# Fitting a nanobody to a Fusobacterium DUF1353 protein

The site on this DUF1353 domain-containing protein from Fusobacterium posed a mixed chemical problem. Greasy side chains lay beside acids, lysines and exposed backbone, so a binder had to bury hydrocarbon without stranding polar groups.

Target sequence: MELNPLLTEPIGERKWILREEYRYEVNGYVITVPKGFQTDLASVPRVLWVFFPPFGKYTRAAIIHDYLYSELNDTGINRYWADKIFYHIMQELGVAGYKRASMYRAVRLFGEPAWKKKLKNEGYTEQAIVDHTEEALKYNKKIKEMLKL

Starting nanobody, numbered sequentially along the chain: QVQLVESGGGLVQPGGSLRLSCAASGSLFSYYSYGWYRQAPGKQRELVAHITRNGRTDYADSVKGRFTISRDNAKNTVYLQMNSLKPEDTAVYYCNEDLGLSPLDGSPHESEYISWGQGTQVTVSS

Co-folded model of the target and the binder:
Amino acid sequence: MELNPLLTEPIGERKWILREEYRYEVNGYVITVPKGFQTDLASVPRVLWVFFPPFGKYTRAAIIHDYLYSELNDTGINRYWADKIFYHIMQELGVAGYKRASMYRAVRLFGEPAWKKKLKNEGYTEQAIVDHTEEALKYNKKIKEMLKL
Amino acid sequence: QVQLVESGGGLVQPGGSLRLSCAASGSLFSYYSYGWYRQAPGKQRELVAHITRNGRTDYADSVKGRFTISRDNAKNTVYLQMNSLKPEDTAVYYCNEDLGLSPLDGSPHESEYISWGQGTQVTVSS
Repeated sequence: MELNPLLTEPIGERKWILREEYRYEVNGYVITVPKGFQTDLASVPRVLWVFFPPFGKYTRAAIIHDYLYSELNDTGINRYWADKIFYHIMQELGVAGYKRASMYRAVRLFGEPAWKKKLKNEGYTEQAIVDHTEEALKYNKKIKEMLKL
Repeated sequence: QVQLVESGGGLVQPGGSLRLSCAASGSLFSYYSYGWYRQAPGKQRELVAHITRNGRTDYADSVKGRFTISRDNAKNTVYLQMNSLKPEDTAVYYCNEDLGLSPLDGSPHESEYISWGQGTQVTVSS
């Protein structure tokens, strides 16, 4: 659920800055994109911008997704759950099923290079995800219970 | 979660210092945020300090300026440096892990998957 208006300002070619923090609620938990966050929506593959221009309600989902893909993300949300959250937010905001499904598939198929760049910039190695270890299963259960996605 | 082991508690005089340690096992330490909590006899458990995966910290008003939370990702360990200890700081101290997501109502995080260990006793007495 959107908790406040998205207030962005253009700062260059295809680049925006948040004038105020942007808060989005997912099943009782809040994702906060900080004031001054700069984004070019690079976490969403640009090939889809030809068919689904990044305007209107799904821009909000894309900004949150870009934040979760950035070094400024201080949550424990990994790429898999960031992409699930992206789909969920598009659905809550009323993005048409074919558009949200196409956008979701695109970030699943083509988002890994942006995520790896994030991890490299943070000094992390890609960590095991869903169903590979008992620790990964515990992590997934915790996120699933918190977000109920 | 028995994978979190608190240590470093003890008996100390008012004005003294202690450093608590929380050793975590597992490969996902760097994904989690951590909190130190305390529970005094007859009182509810309260959040004392919190540190996110990127090192952003937050403190209860009662300990600001006296306590410092830190983390060492290479050692999978979270610390609570407690200075200028007062008798009111007497409690069992616990650490726990979360995903750095804030509850909508602004209350300290509580998760159905949080299990509490035995903690470490801190006693401040002359």

All structures and binding changes here were computed, with nothing measured at the bench. Each design was built on, and compared with, the best so far, the incumbent.

## 1. L104V

The nanobody's L104, in CDR3, lay against target L3, E25, G28 and V30 and made a backbone hydrogen bond to G28. Engineered into the starting design, L104V tightened predicted binding and was kept.

Valine retained the hydrogen bond and all those neighbors except L3, while nanobody E112 gained contact with target Y29. A β-branched residue may have suited the extended backbone beside this target strand.

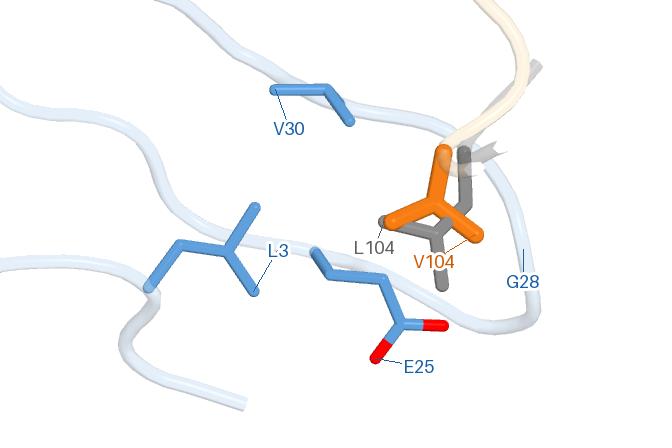
L104V near target L3, E25, G28 and V30, with the old side chain gray, the new one orange and target residues blue. Each close-up shows one of several predicted models, with close polar atoms joined by dashes; the description keeps to bonds found in a majority of the models.

## 2. L99F

CDR3's L99 hydrogen-bonded through its backbone to target G76 and nestled against G76, I143 and M146. The complex with the L99F variant was predicted to bind far less tightly than the incumbent.

No reliable pose emerged. Phenylalanine preserved hydrophobicity, so its broad, rigid ring was the likelier problem.

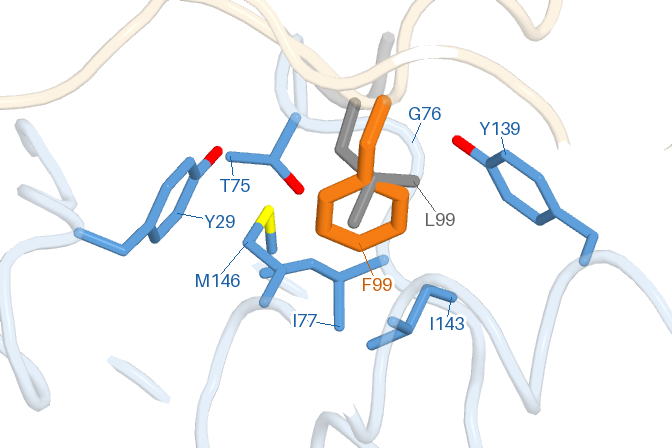
L99F amid target G76, Y139, I143 and M146.

## 3. L101Y

L101, also in CDR3, occupied a largely nonpolar patch formed by target Y29, T75, I77 and M146. Per the model, L101Y probably lowered affinity sharply.

The variant could not be placed with confidence. Tyrosine's ring and hydroxyl plausibly matched this patch less well than leucine's branched hydrocarbon.

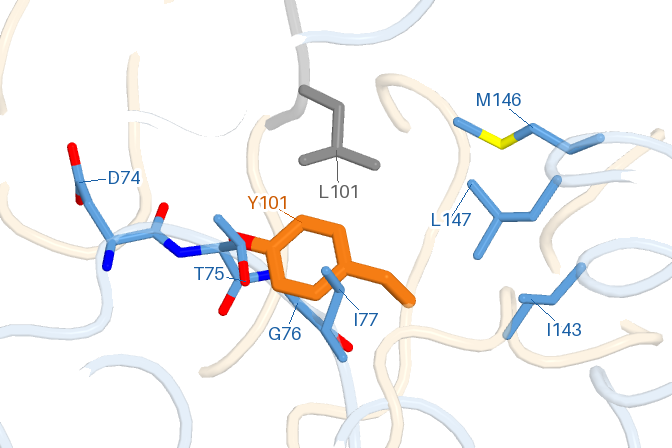
L101Y overlaid on the incumbent's pose, near target T75, I77 and M146.

## 4. Y32E

In CDR1, Y32 leaned on target Y139. Introduced into the incumbent, Y32E greatly loosened predicted binding.

The model found no convincing complex. Glutamate gave up an aromatic contact and may also have been repelled by the target's nearby E135.

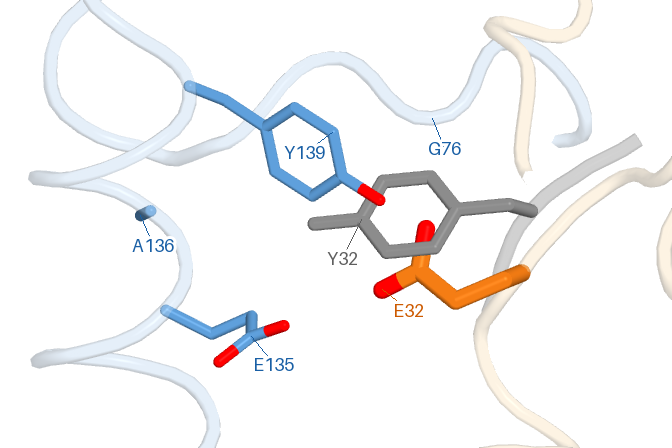
Y32E beside target E135 and Y139.

## 5. Y31I

The neighboring CDR1 residue, Y31, touched target G76 and Y124 and hydrogen-bonded to the backbone of I77. The Y31I complex was expected to bind more tightly, and it became the incumbent, carrying V104 with it.

Isoleucine kept the G76 and Y124 contacts without the hydrogen bond. The contacts alone did not explain the gain, though a buried hydroxyl does not always repay the cost of shedding water.

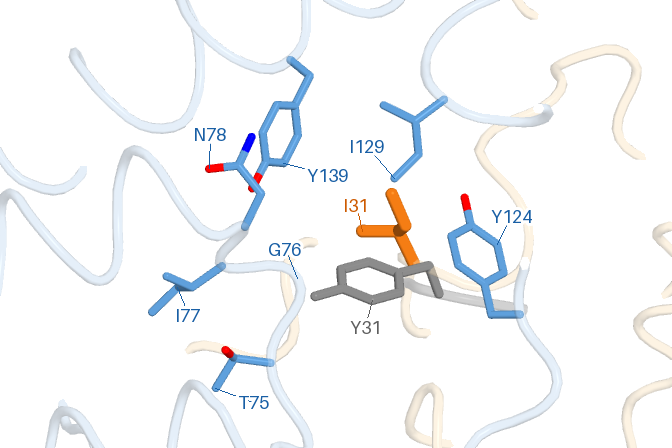
Y31I near target G76, I77 and Y124.

## 6. E112Y

CDR3's E112 rested against target Y29 and M146. By the model's estimate, E112Y probably cut affinity severely.

No dependable pose was obtained. An aromatic ring might seem a natural partner for these residues, but there may have been too little room for one.

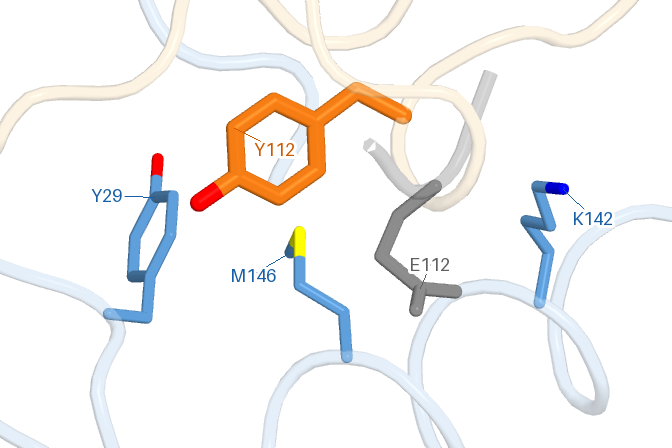
E112Y near target Y29, K142 and M146.

## 7. L28Q, N54G, V104K and S111T

L28 in CDR1 contacted target E135, and N54 in CDR2 hydrogen-bonded to D74 and the backbone of E71 and N73. In CDR3, V104 held its place by target L3, E25, G28 and V30, while S111 hydrogen-bonded to Y29. Together, the swaps loosened predicted binding drastically.

The binding mode became uncertain. Glycine removed a hydrogen-bonding side chain and lysine brought charge to a partly greasy spot, but no single swap could be blamed.

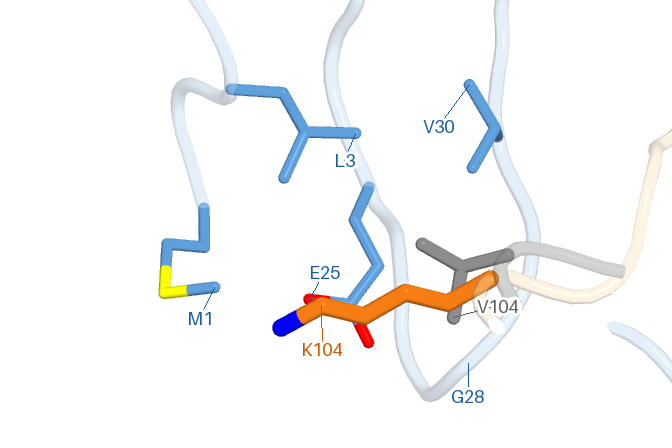
V104K near target L3, E25, G28 and V30.

## 8. R53F, R56N, G100T and S102W

CDR2's R53 and R56 formed salt bridges with target E122 and D74, respectively, and R53 also hydrogen-bonded to the N73 backbone. In CDR3, G100 grazed target D74 and T75, and S102 paired backbone to backbone with V30. This variant was predicted to bind much less tightly.

It yielded no trustworthy pose. Removing the arginines from an acidic patch was a plausible cause, although added bulk in CDR3 could have mattered as much.

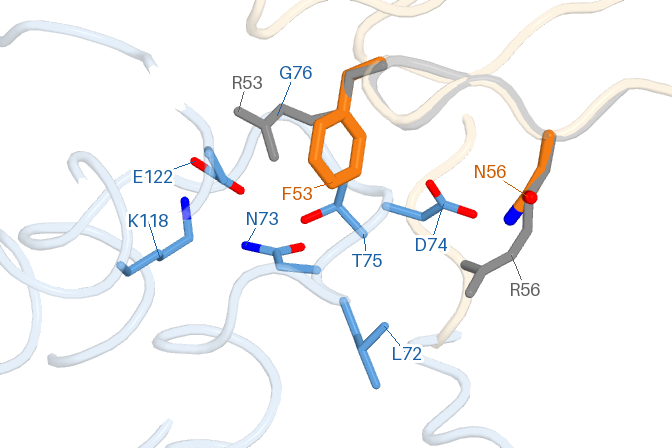
R53F and R56N overlaid on the incumbent's pose, near target N73, D74, K118 and E122.

## 9. L99Y

In the incumbent, L99 bonded to the backbone of target G76 and fitted against G76, Y139, I143 and M146. According to the model, L99Y probably reduced affinity by a wide margin.

Tyrosine reached target Y139, K142, I143 and M146, but the pose shifted and the G76 bond disappeared. Nanobody V2 lost contact with E135, S27 lost its backbone bond to it, and I31 left G76. Accommodating the ring apparently displaced the binder.

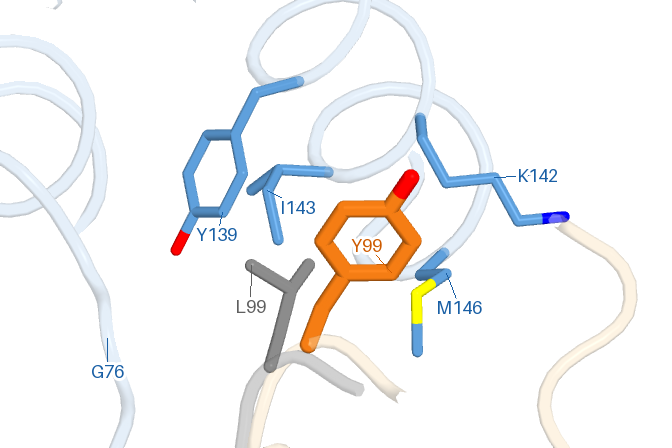
L99Y among target G76, Y139, K142, I143 and M146.

## 10. L99K

This swap put a long, charged side chain where leucine met target G76, Y139, I143 and M146. Built into the incumbent, L99K weakened predicted binding substantially.

The model could not settle on a pose. Lysine probably fitted the nonpolar pocket poorly, and target K142 offered only like charge nearby.

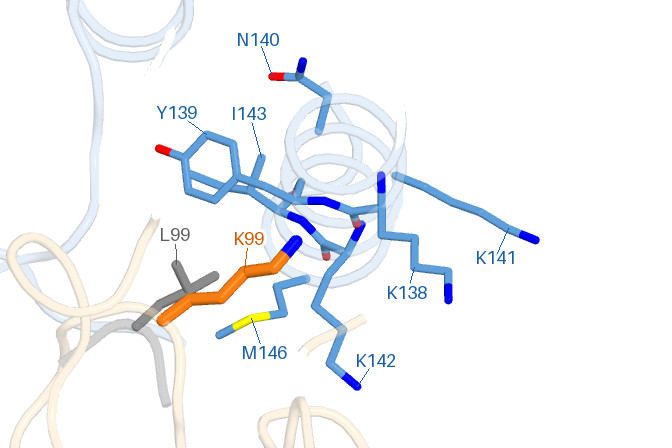
L99K overlaid on the incumbent's pose, near target Y139, K142, I143 and M146.

## 11. L99W

Tryptophan replaced the same leucine, wedged between the target's G76 loop and the helix bearing Y139, I143 and M146. The L99W complex was computed to be far weaker than the incumbent's.

Its geometry remained unresolved. Along with phenylalanine, tyrosine and lysine, the result suggested a pocket that required a compact, nonpolar occupant.

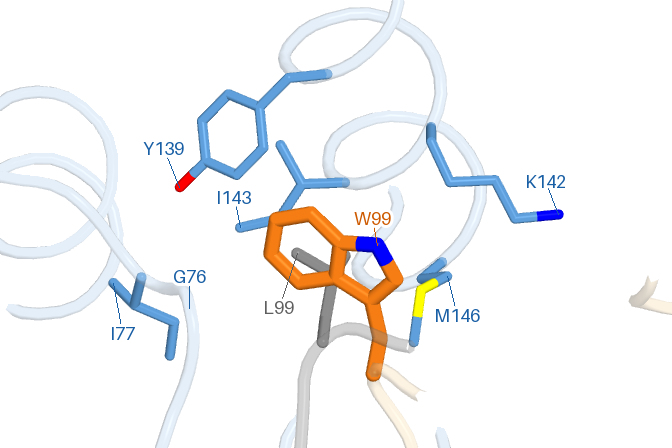
L99W overlaid on the incumbent's pose, near target G76, Y139, I143 and M146.

## 12. G100S

G100, between the CDR3 leucines, only brushed target D74 and T75. Per the model, G100S probably lowered affinity steeply.

No credible pose resulted, which such light contact did not explain. Glycine may have allowed a backbone turn, or a close approach, that positioned L99 and L101.

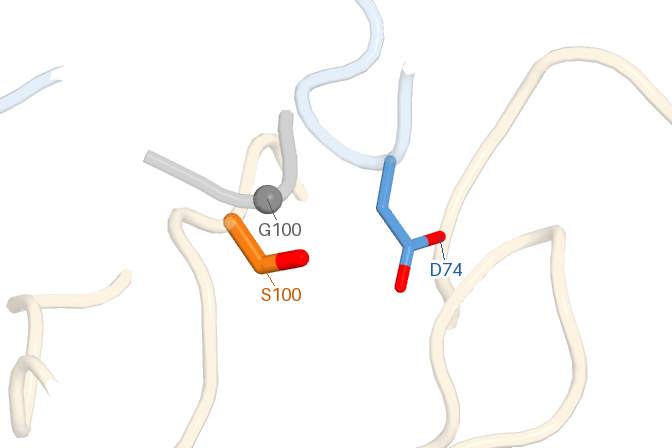
G100S beside target D74.

## 13. N54R, S102T, H109R and E112S

CDR2's N54 hydrogen-bonded to target E71, N73 and D74. In CDR3, S102 paired with the backbone of target V30, H109 had no consistent partner, and E112 lay against Y29 and M146. Engineered in together, the swaps tightened predicted binding, and all were carried forward.

R54 bonded to the E71 backbone and, through its own backbone, to D74, while gaining contact with L72. T102 preserved the V30 pairing, R109 reached G28 and Y29, and S112 stayed on Y29. Both S112 and L99 were out of contact with M146. Added positive charge may have suited the acidic surroundings, but no swap was isolated for credit.

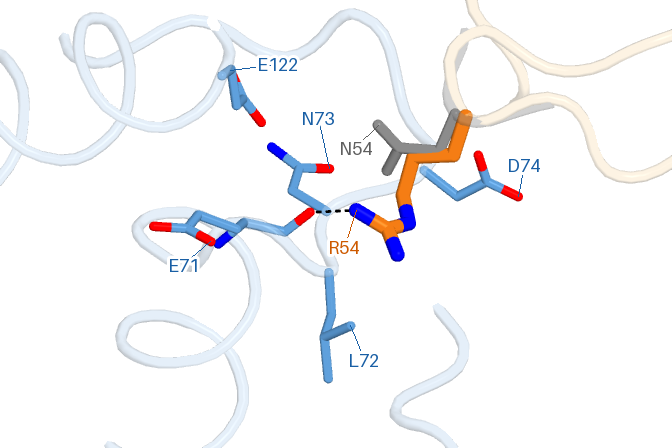
N54R near target E71, L72, N73 and D74.

## 14. L28W, Y32R, L101V and Y113R

In CDR1, L28 touched target E135 and Y32 touched Y139. In CDR3, L101 filled the patch of target Y29, T75, I77 and M146, and Y113's backbone hydrogen-bonded to K142. The resulting complex was predicted to be much weaker than the new incumbent's.

W28 added contacts with target Y124 and H132, and R32 formed a salt bridge with E135. However, V101 no longer reached I77 or M146, R113 merely skimmed K142, and nanobody S27, S30 and I31 lost interactions. The gains apparently failed to offset the losses, though individual effects were inseparable.

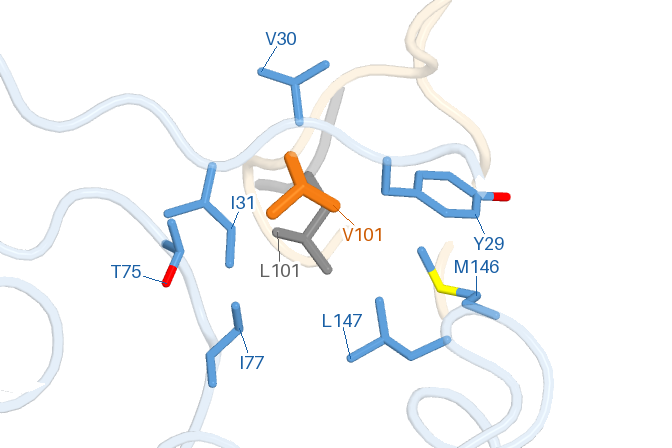
L101V near target Y29, T75, I77 and M146.

## 15. L101P

Here L101 alone changed, at its seat against target Y29, T75, I77 and M146. In the model, L101P probably diminished affinity greatly.

Proline kept those neighbors except I77, and L99 regained M146, but nanobody I31, Y32 and R109 lost contact with target G76, Y139 and Y29, respectively. Shorter reach and a constrained backbone may both have disturbed the fit.

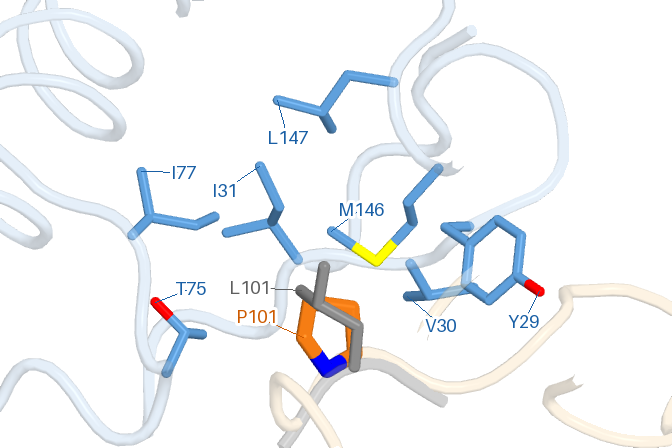
L101P near target Y29, T75, I77 and M146.

## 16. L99H, L101R, V104S and S112A

These swaps all fell in CDR3. L99 contacted target G76, Y139 and I143; L101 met Y29, T75, I77 and M146; V104 adjoined L3, E25, G28 and V30; and S112 touched Y29. Combined, they severely loosened predicted binding.

No pose could be trusted. Making the hydrophobic anchors polar was the likely cause, consistent with the single swaps at 99 and 101, but the blame could not be apportioned.

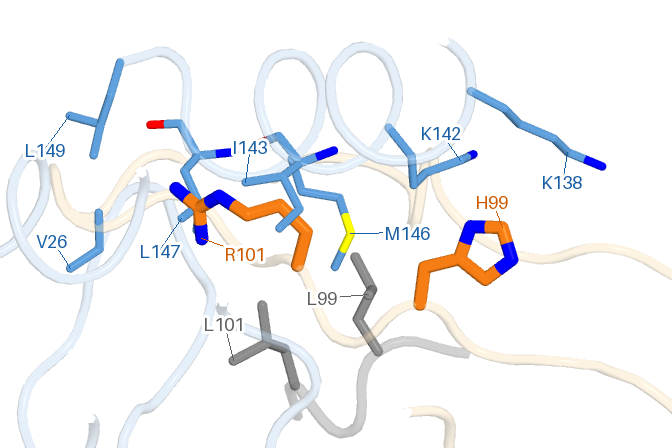
L101R and L99H overlaid on the incumbent's pose, near target K142, I143, M146 and L147.

## What the target wanted

Design 13 was the best overall, combining Y31I, N54R, S102T, L104V, H109R and E112S. Its modelled interface was confident, and its predicted binding far exceeded the starting nanobody's.

Final sequence: QVQLVESGGGLVQPGGSLRLSCAASGSLFSIYSYGWYRQAPGKQRELVAHITRRGRTDYADSVKGRFTISRDNAKNTVYLQMNSLKPEDTAVYYCNEDLGLTPVDGSPRESSYISWGQGTQVTVSS

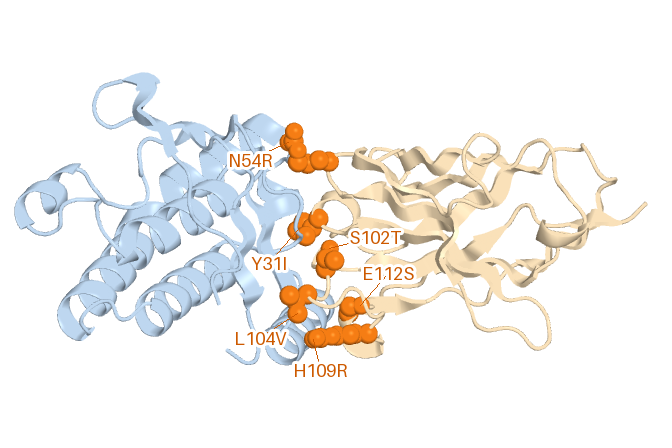
The final complex, with the target pale blue, the nanobody pale orange and side chains differing from the start as orange spheres.

The predictions favored a CDR3 core of L99, G100 and L101, with leucines against the target's G76 loop, Y29 and the I143 helix. Beyond it, they favored backbone pairing from nanobody 102 and 104 to target V30 and G28, with valine preferred over leucine at 104. In CDR1, isoleucine suited 31, and tyrosine at 32 served target Y139. CDR2 arginines at 53, 54 and 56 faced the acidic region around target D74 and E122, although their support, like that for R109 and S112, came only from combined swaps.

The changes to avoid, by these predictions, were aromatic rings or lysine at 99, tyrosine or proline at 101, even a small side chain at 100, glutamate at 32 and tyrosine at 112.